# Editing an antibody Fv against an archaeal eL8/eL30/eS12/Gadd45 domain protein

The target is a ribosomal protein eL8/eL30/eS12/Gadd45 domain-containing protein from an unclassified Candidatus Altiarchaeales archaeon, possibly just one domain of it. All structures and binding outcomes here are computed, not measured.

Target sequence: MKKLTKNLDIMLKTGEALMGSNSVMKRLLTGKAKLVLFTENCPDDIKERVVYYSRLAKTPCHEIKASSLELGSMCKTQYPVSVMAIINQGDSEITELFK

Starting Fv: VH: QVQLQQSDAELVKPGASVKISCKASGYGVTKRKLHWVKQKPEQGLEWIGYIIIKFELPKYNEKFKGKATLTADKSSSTAYMQLNSLTSEDSAVYFCKMDGEPYWGQGTTLTVSS VL: DIVMTQSQKFMSTSLGNRVSVTCKASQNVEDYVAWFQQKPGQSPKTLIYSATNRYSGVPDRFTGSGSGTDFTLTINNVQSEDLAEYFCQQDELSRWTFGGGTKLEIK

The two are predicted to dock like this:
């Protein structure tokens, strides 16, 4: 996970992201994101909706090998993050990790 | 124990399409990543992509986008890989492999011959 | 793509010996490496995951070691049934790449 953690840190400092299933869903309904990530322990119904709306918005989405607690930690939040959207990758290579 | 059963060997003509199946049985098989791998004699292995059967969520190696289409049937716990516009370069043994399990599918031999 | 290099394509040994199969990653892959065995005419069987962990049923004479870029599969007390090809595989971010394989022959 070091490679993902490093790119998330760069992206959050130089780019833009949304965290949480509600924020990500609203973005997918009204615009585009560069990439959507969801965790292994993301609830199944949320995974299904994220996959569905990402497909409609033609936005790539990926399940990462991490828990919501781990993703929250990588993003330096004080709460678990089960879904996030990359709006602008900034100086990171985060989209290249999931190509 | 997870078990993977692949469809039988195929002999096809250039330009055709083929659909290879991998039926998964066991605990949690629809929620795990099920990978597809190509092995040519004496050329090693190439990762094609994976699918999560429950969500019909495929991911592809860029080299295989347009060549391979990964689909699934949740009700039968079966993954499918369709290969299009077949050439002799597609002749290989194709394996499915469940993430987190030691055993691979038995392999499906594809022969593309005129 | 992360390139996995097995520099030796062939290795020859005698029964009871110890052999080591090496694998080098082009980038740091932490411990996201698996080793698998393929006997002639058979499907592969994964022996080691996360660089060092044996799957249940894999003999303890198979050990994995390494992290980062340098990885080793060691076979102690080589048996006749160990005649096979051995591959390393990286699994960082669920995108797989494979070493070219090392064929183990027994004199």

Numbering runs sequentially along each chain, not by an antibody scheme. Binder residues are marked heavy or light, and the rest belong to the target.

In the starting design, CDR-H2 lies across a target helix and the neighbouring strands. Heavy F55 rests against D44, K47 and E48, heavy L57 against F38 and V51, and heavy I52 against E63. Salt bridges join heavy K31 and K54 to D44, heavy K33 to E63, and heavy D99 and light D91 to K65. The light chain also meets both ends of the target, with light Q27, E30, Y32 and E92 along M1 to K3, and light L93 and R95 along L97 to K99.

Each trial edits the best design so far, called the template.

## Trial 1

Evaluated heavy K33→D / light Y32→M / light D91→Q. This binder is predicted to bind far more weakly than the template.

In the template, heavy K33 pairs with E63 and hydrogen bonds to its backbone, light Y32 bonds to the M1 backbone, and light D91 pairs with K65. The variant has no reliable pose. An acid facing E63 and a lost charge at K65 are both plausible causes, but the edits cannot be separated.

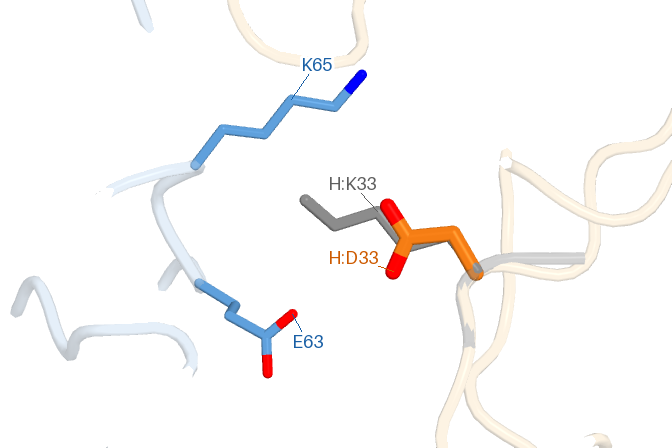
Heavy K33→D laid onto the template's pose near E63 and K65, with the old side chain gray, the new one orange and target residues blue. Here and below, any dashes link polar atoms that lie close in one sampled model; a bond that most other predictions lack is treated as absent in the text.

## Trial 2

The heavy I52→W / heavy P58→I / light D91→K variant should bind the target far less tightly than the template.

No dependable placement emerges. Tryptophan may be too bulky where heavy I52 meets E63, and lysine at light 91 would face the like charge of K65. Heavy P58 has no lasting target contact, though proline could help shape the loop.

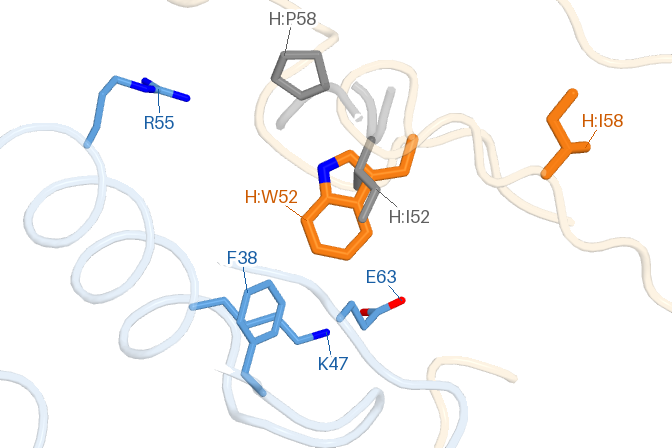
Heavy I52→W / heavy P58→I, with F38, K47, R55 and E63.

## Trial 3

Status of heavy K33→N / light D91→G / light S94→G: predicted affinity sharply diminished versus the template.

The side chains that pair with E63 and K65 become neutral, and light S94, which only grazes K65, loses its side chain. The pose is uncertain. Lost charge pairing could be responsible, as could a CDR-L3 loosened by the glycines.

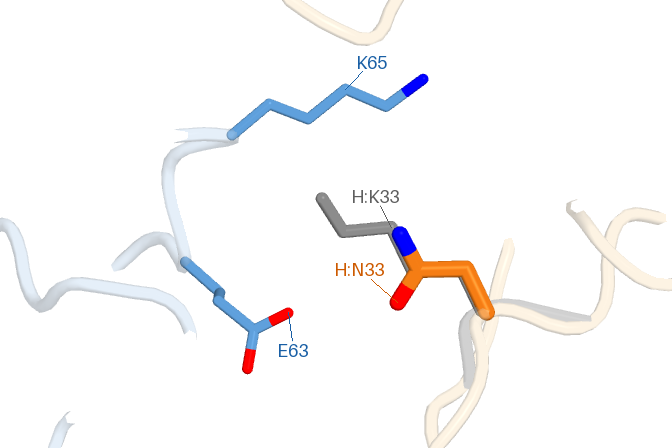
Heavy K33→N laid onto the template's pose, with E63 and K65.

## Trial 4

Evaluated light E30→D. This binder is expected to bind about as strongly as the template.

Light E30 lies against M1 and K2 and hydrogen bonds to the backbone of both. The shorter aspartate gives up those bonds but stays against K2 and forms a salt bridge with it, while light Y32 settles against M1. The exchange appears roughly even, and the template keeps glutamate.

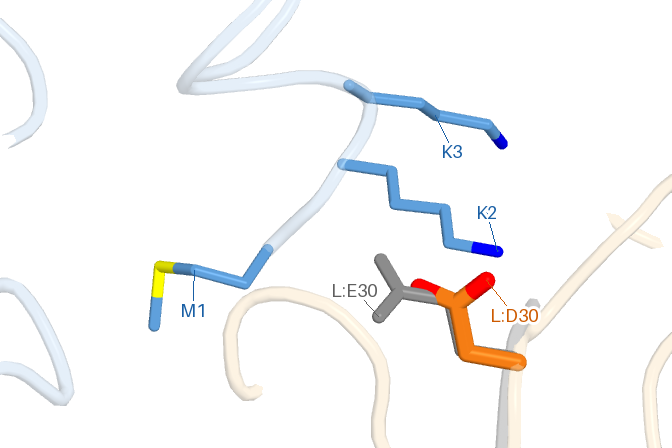
Light E30→D, with M1, K2 and K3.

## Trial 5

The heavy D99→N / light N28→G / light D91→S variant should bind the target much less tightly than the template.

Heavy D99 and light D91 are the acids that pair with K65, while light N28 only brushes K3. With both acids neutralized, the model finds no convincing pose. This suggests that K65 needs a negative partner, although the glycine may also contribute.

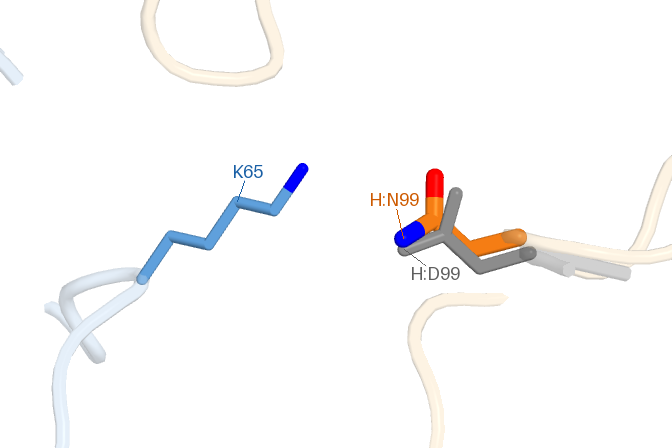
Heavy D99→N, with K65.

## Trial 6

Status of light R95→Y: predicted affinity improved over the template.

Light R95 lies against K99 and hydrogen bonds to its backbone, whereas tyrosine makes no persistent target contact. The gains appear in the other chain: heavy L57 now reaches C61, and heavy K59 trades its bond to the C61 backbone for one to the F98 backbone. Removing a positive charge beside K99 may let the interface settle better. Light Y95 is carried forward into the new template.

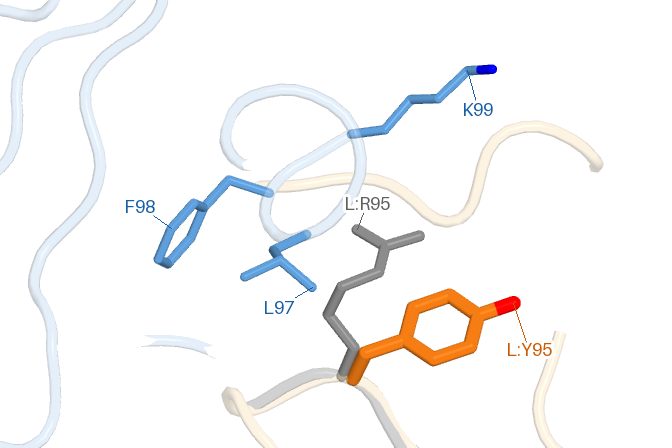
Light R95→Y, with L97, F98 and K99.

## Trial 7

Evaluated heavy L57→I / heavy K59→G / light L93→Y. This binder is predicted to bind much more weakly than the template.

In the template, heavy L57 fits against F38, V51 and C61, and light L93 against L97 and F98. Heavy K59 lies along H62 and bonds to the backbone of F98 and K99. The variant cannot be placed with confidence. Glycine cannot supply the lysine's bonds, and either leucine replacement could spoil a hydrophobic fit.

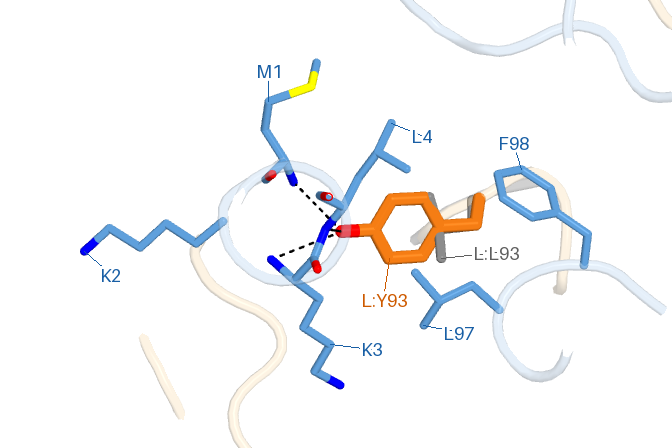
Light L93→Y, with M1 to L4, L97 and F98.

## Trial 8

The heavy F55→A / heavy E56→D / light E92→G variant should bind the target far less tightly than the template.

The edits remove the ring that covers K47 and E48 and the light-chain acid that pairs with K3. Heavy E56 bonds to R55 through its own backbone, which aspartate could in principle still do. No reliable pose remains, and the two truncations seem the likelier causes.

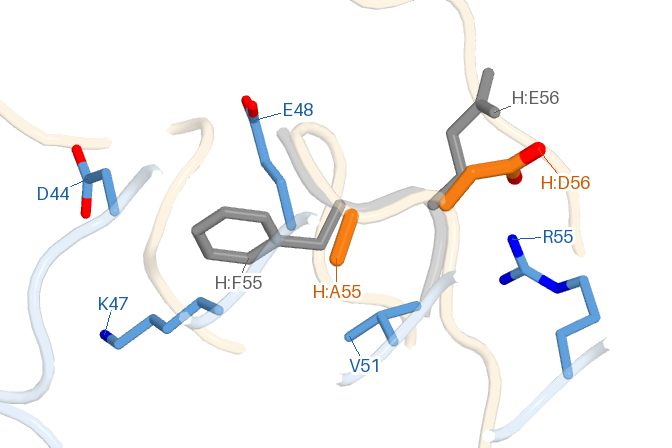
Heavy F55→A / heavy E56→D laid onto the template's pose, with D44, K47, E48, V51 and R55.

## Trial 9

Status of heavy L57→Y: predicted affinity diminished versus the template.

Tyrosine keeps V51 and C61 but touches R55 in place of F38. Heavy I52 loses contact with E63, heavy K59 returns from the F98 backbone to that of C61, and light D91 gains a backbone hydrogen bond with K65. The larger, more polar ring seems to fit this hydrophobic patch less well than leucine and to shift its neighbours.

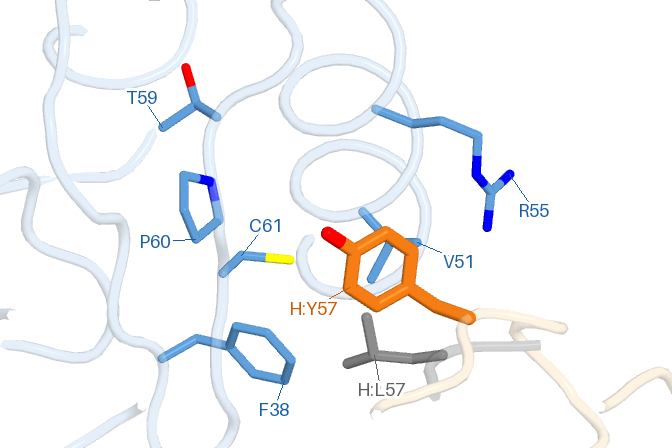
Heavy L57→Y, with F38, V51, R55 and T59 to C61.

## Trial 10

Evaluated heavy Y50→W / heavy I52→M / heavy L57→F. This binder is computed to bind far more weakly than the template.

Heavy W50 skims H62 as the tyrosine does, heavy M52 still meets E63, and heavy F57 keeps F38, V51 and C61. Heavy K33 even regains the E63 salt bridge seen in the starting design. The contacts do not explain the drop, though crowding within CDR-H2 is possible.

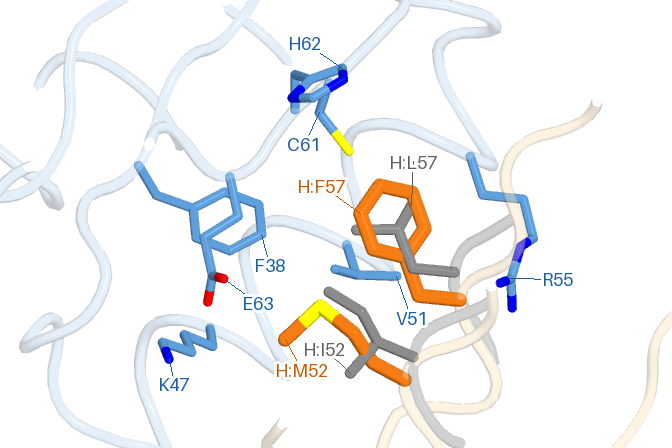
Heavy L57→F / heavy I52→M, with nearby residues including F38, V51, C61 and E63.

## Trial 11

The light E30→D variant, now made with light Y95 present, should bind the target less tightly than the template.

Aspartate again forms a salt bridge with K2. It keeps the K2 backbone bond but loses the one to M1. Elsewhere, heavy L57 slips off C61 and light N28 loses a backbone hydrogen bond with K3. The edit that looks neutral in trial 4 is costly here, perhaps because this template has additional contacts to lose.

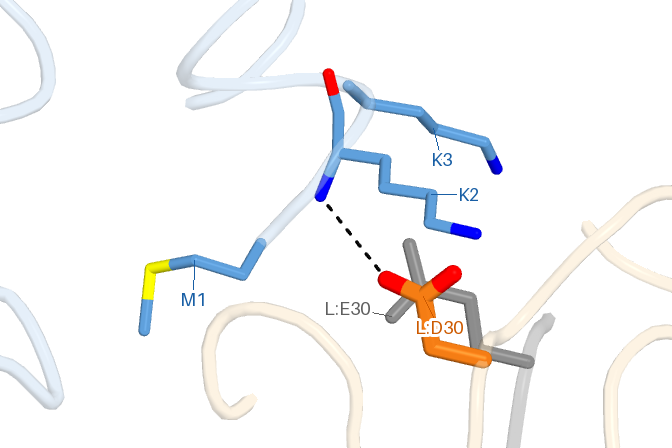
Light E30→D, with M1, K2 and K3.

## Trial 12

Status of heavy Y50→F / heavy I52→L / light Y32→F: predicted affinity greatly diminished versus the template.

These conservative swaps leave no trustworthy pose. Phenylalanine at light 32 lacks the hydroxyl that presumably bonds to the M1 backbone. Heavy Y50, at the edge of H62, also loses its hydroxyl, and leucine changes the branching against E63. Any of these could matter.

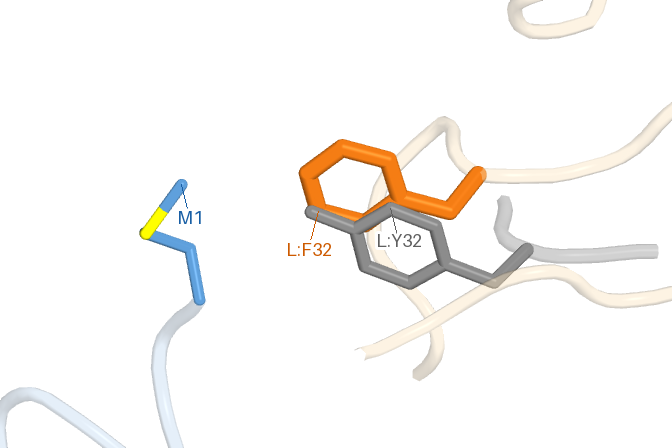
Light Y32→F, with M1.

## Trial 13

Evaluated heavy E56→G / heavy G100→D / heavy E101→D. This binder is predicted to bind more strongly than the template.

Heavy G56 keeps the backbone hydrogen bond with R55, which needs no side chain. Heavy G100 has no regular target contact, but aspartate there forms a salt bridge with K65, despite coming near the like charge of E40. Heavy 101 makes no lasting contact as either acid. The new bridge is an appealing explanation, but no variant isolates it. All three edits pass into the template.

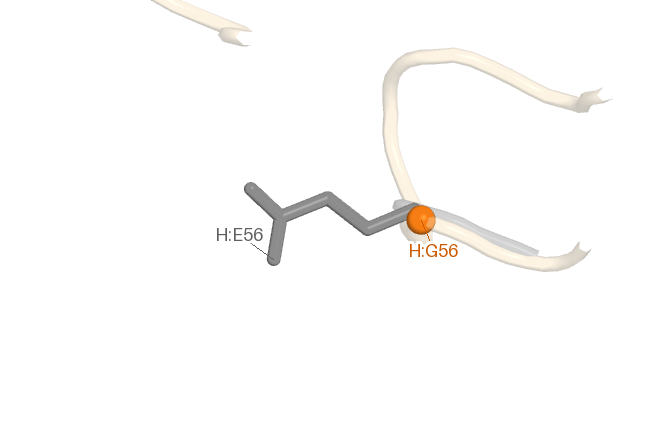
Heavy E56→G, with no target residue close enough to be drawn.

## Trial 14

The heavy F55→E variant should bind the target much less tightly than the template.

This edit alone leaves the model without a credible pose. Phenylalanine lies against K47 and E48, probably on their aliphatic stems. Glutamate offers much less nonpolar surface and brings a negative charge near E48 and D44. The position appears to need the broad, uncharged ring, which also fits the alanine variant in trial 8.

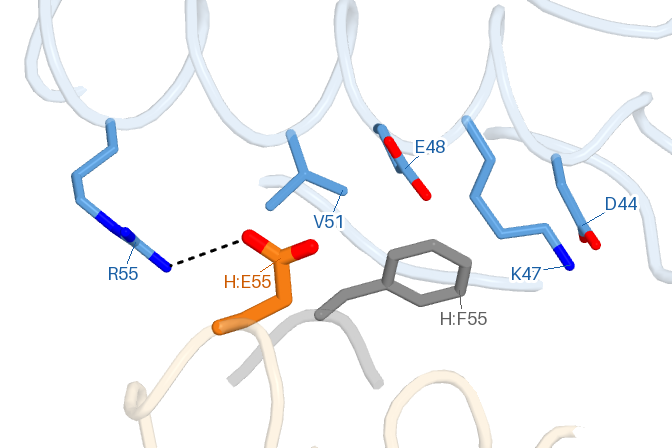
Heavy F55→E, with D44, K47, E48, V51 and R55.

## Trial 15

Status of heavy D100→N / light E30→D / light Y32→N: predicted affinity steeply diminished versus the template.

Heavy N100 loses the salt bridge and only grazes K65. Light D30 holds on to K2, but neither it nor light N32 bonds to the M1 backbone. The heavy K59 bond to F98 and the light E92 bridge to K3 also disappear. Weakened grips on both K65 and the N-terminus probably add up, in unknown proportions.

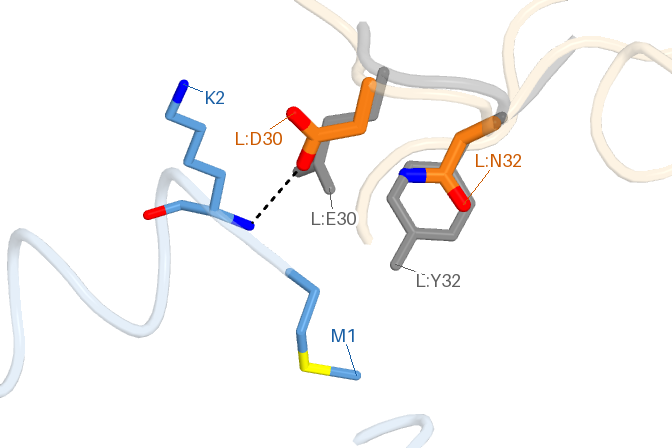
Light E30→D / light Y32→N, with M1 and K2.

## Trial 16

Evaluated heavy K33→F / heavy D101→E / light E30→D. This binder is expected to bind far more weakly than the template.

No pose is well supported. Phenylalanine cannot replace the heavy K33 hydrogen bond to the E63 backbone, and shortening light E30 endangers its bond to M1. Heavy D101 has no steady contact to lose, so it is the least obvious suspect.

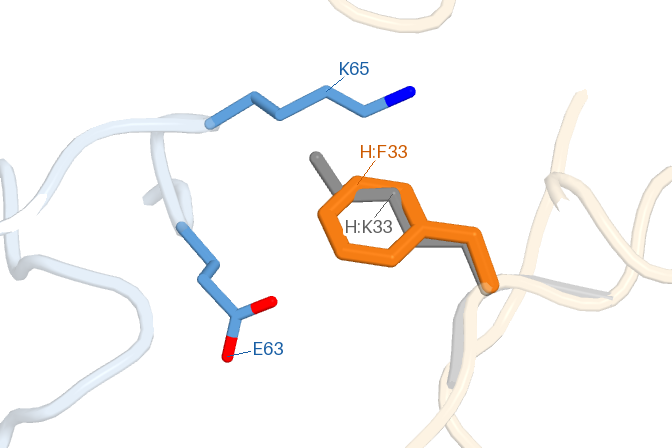
Heavy K33→F laid onto the template's pose, with E63 and K65.

## Trial 17

The heavy D99→S / light Q27→R / light L93→R variant should bind the target far less tightly than the template.

The edits remove an acid paired with K65, a glutamine bonded to K3 and a leucine resting on L97. The variant has no dependable placement. Arginines near the lysine-rich N-terminus may be repelled, though the lost contacts could be enough by themselves.

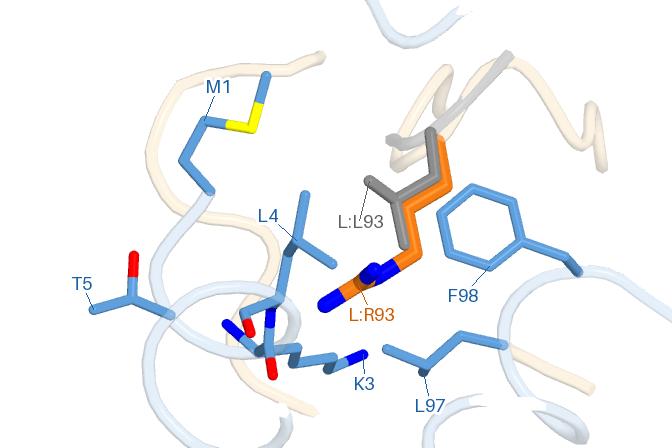
Light L93→R laid onto the template's pose, with M1, K3, L4, T5, L97 and F98.

## The best design

The best design comes from trial 13 and carries heavy E56→G / heavy G100→D / heavy E101→D / light R95→Y. It is predicted to bind far more strongly than the starting design, with a confidently modelled interface.

Final Fv: VH: QVQLQQSDAELVKPGASVKISCKASGYGVTKRKLHWVKQKPEQGLEWIGYIIIKFGLPKYNEKFKGKATLTADKSSSTAYMQLNSLTSEDSAVYFCKMDDDPYWGQGTTLTVSS VL: DIVMTQSQKFMSTSLGNRVSVTCKASQNVEDYVAWFQQKPGQSPKTLIYSATNRYSGVPDRFTGSGSGTDFTLTINNVQSEDLAEYFCQQDELSYWTFGGGTKLEIK

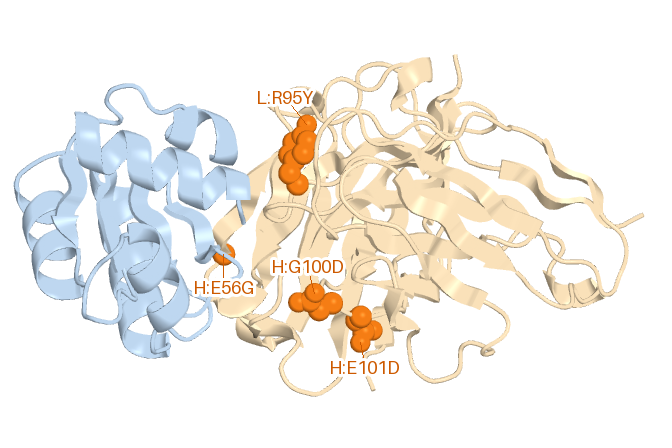
The whole final complex, with the target pale blue, the binder pale orange and side chains that differ from the start shown as orange spheres.

## What this target wants from a binder

The predictions favor a hydrophobic CDR-H2, with phenylalanine at heavy 55 over K47 and E48, and leucine at heavy 57 against F38, V51 and C61. Single edits support both choices. Heavy 56 reaches R55 through its backbone and can be glycine. Heavy I52 stays against E63, though its replacements are tested only in combination.

Around this core, the favored design offers acids at heavy 99 and 100 to K65, and at light 92 to K3. Lysines at heavy 31 and 54 pair with D44, a pairing no trial tests. Light D91 is worth keeping, since every combination that replaces it fares much worse, although its starting bridge to K65 is not seen in the final model.

The target's exposed backbone takes hydrogen bonds from heavy K33 at E63, heavy K59 at F98 and K99, light E30 at M1 and K2, and light Y32 at M1. Light Q27 bonds to K3 and light L93 covers L97. Evidence for most of these comes from combined edits.

The predictions argue against an acid at heavy 55, tyrosine at heavy 57 and, with light Y95 present, aspartate at light 30. Beside K99, they prefer tyrosine to arginine at light 95. More tentatively, they discourage crowding CDR-H2, neutralizing the acids around K65 and placing positive charge near the target's lysines.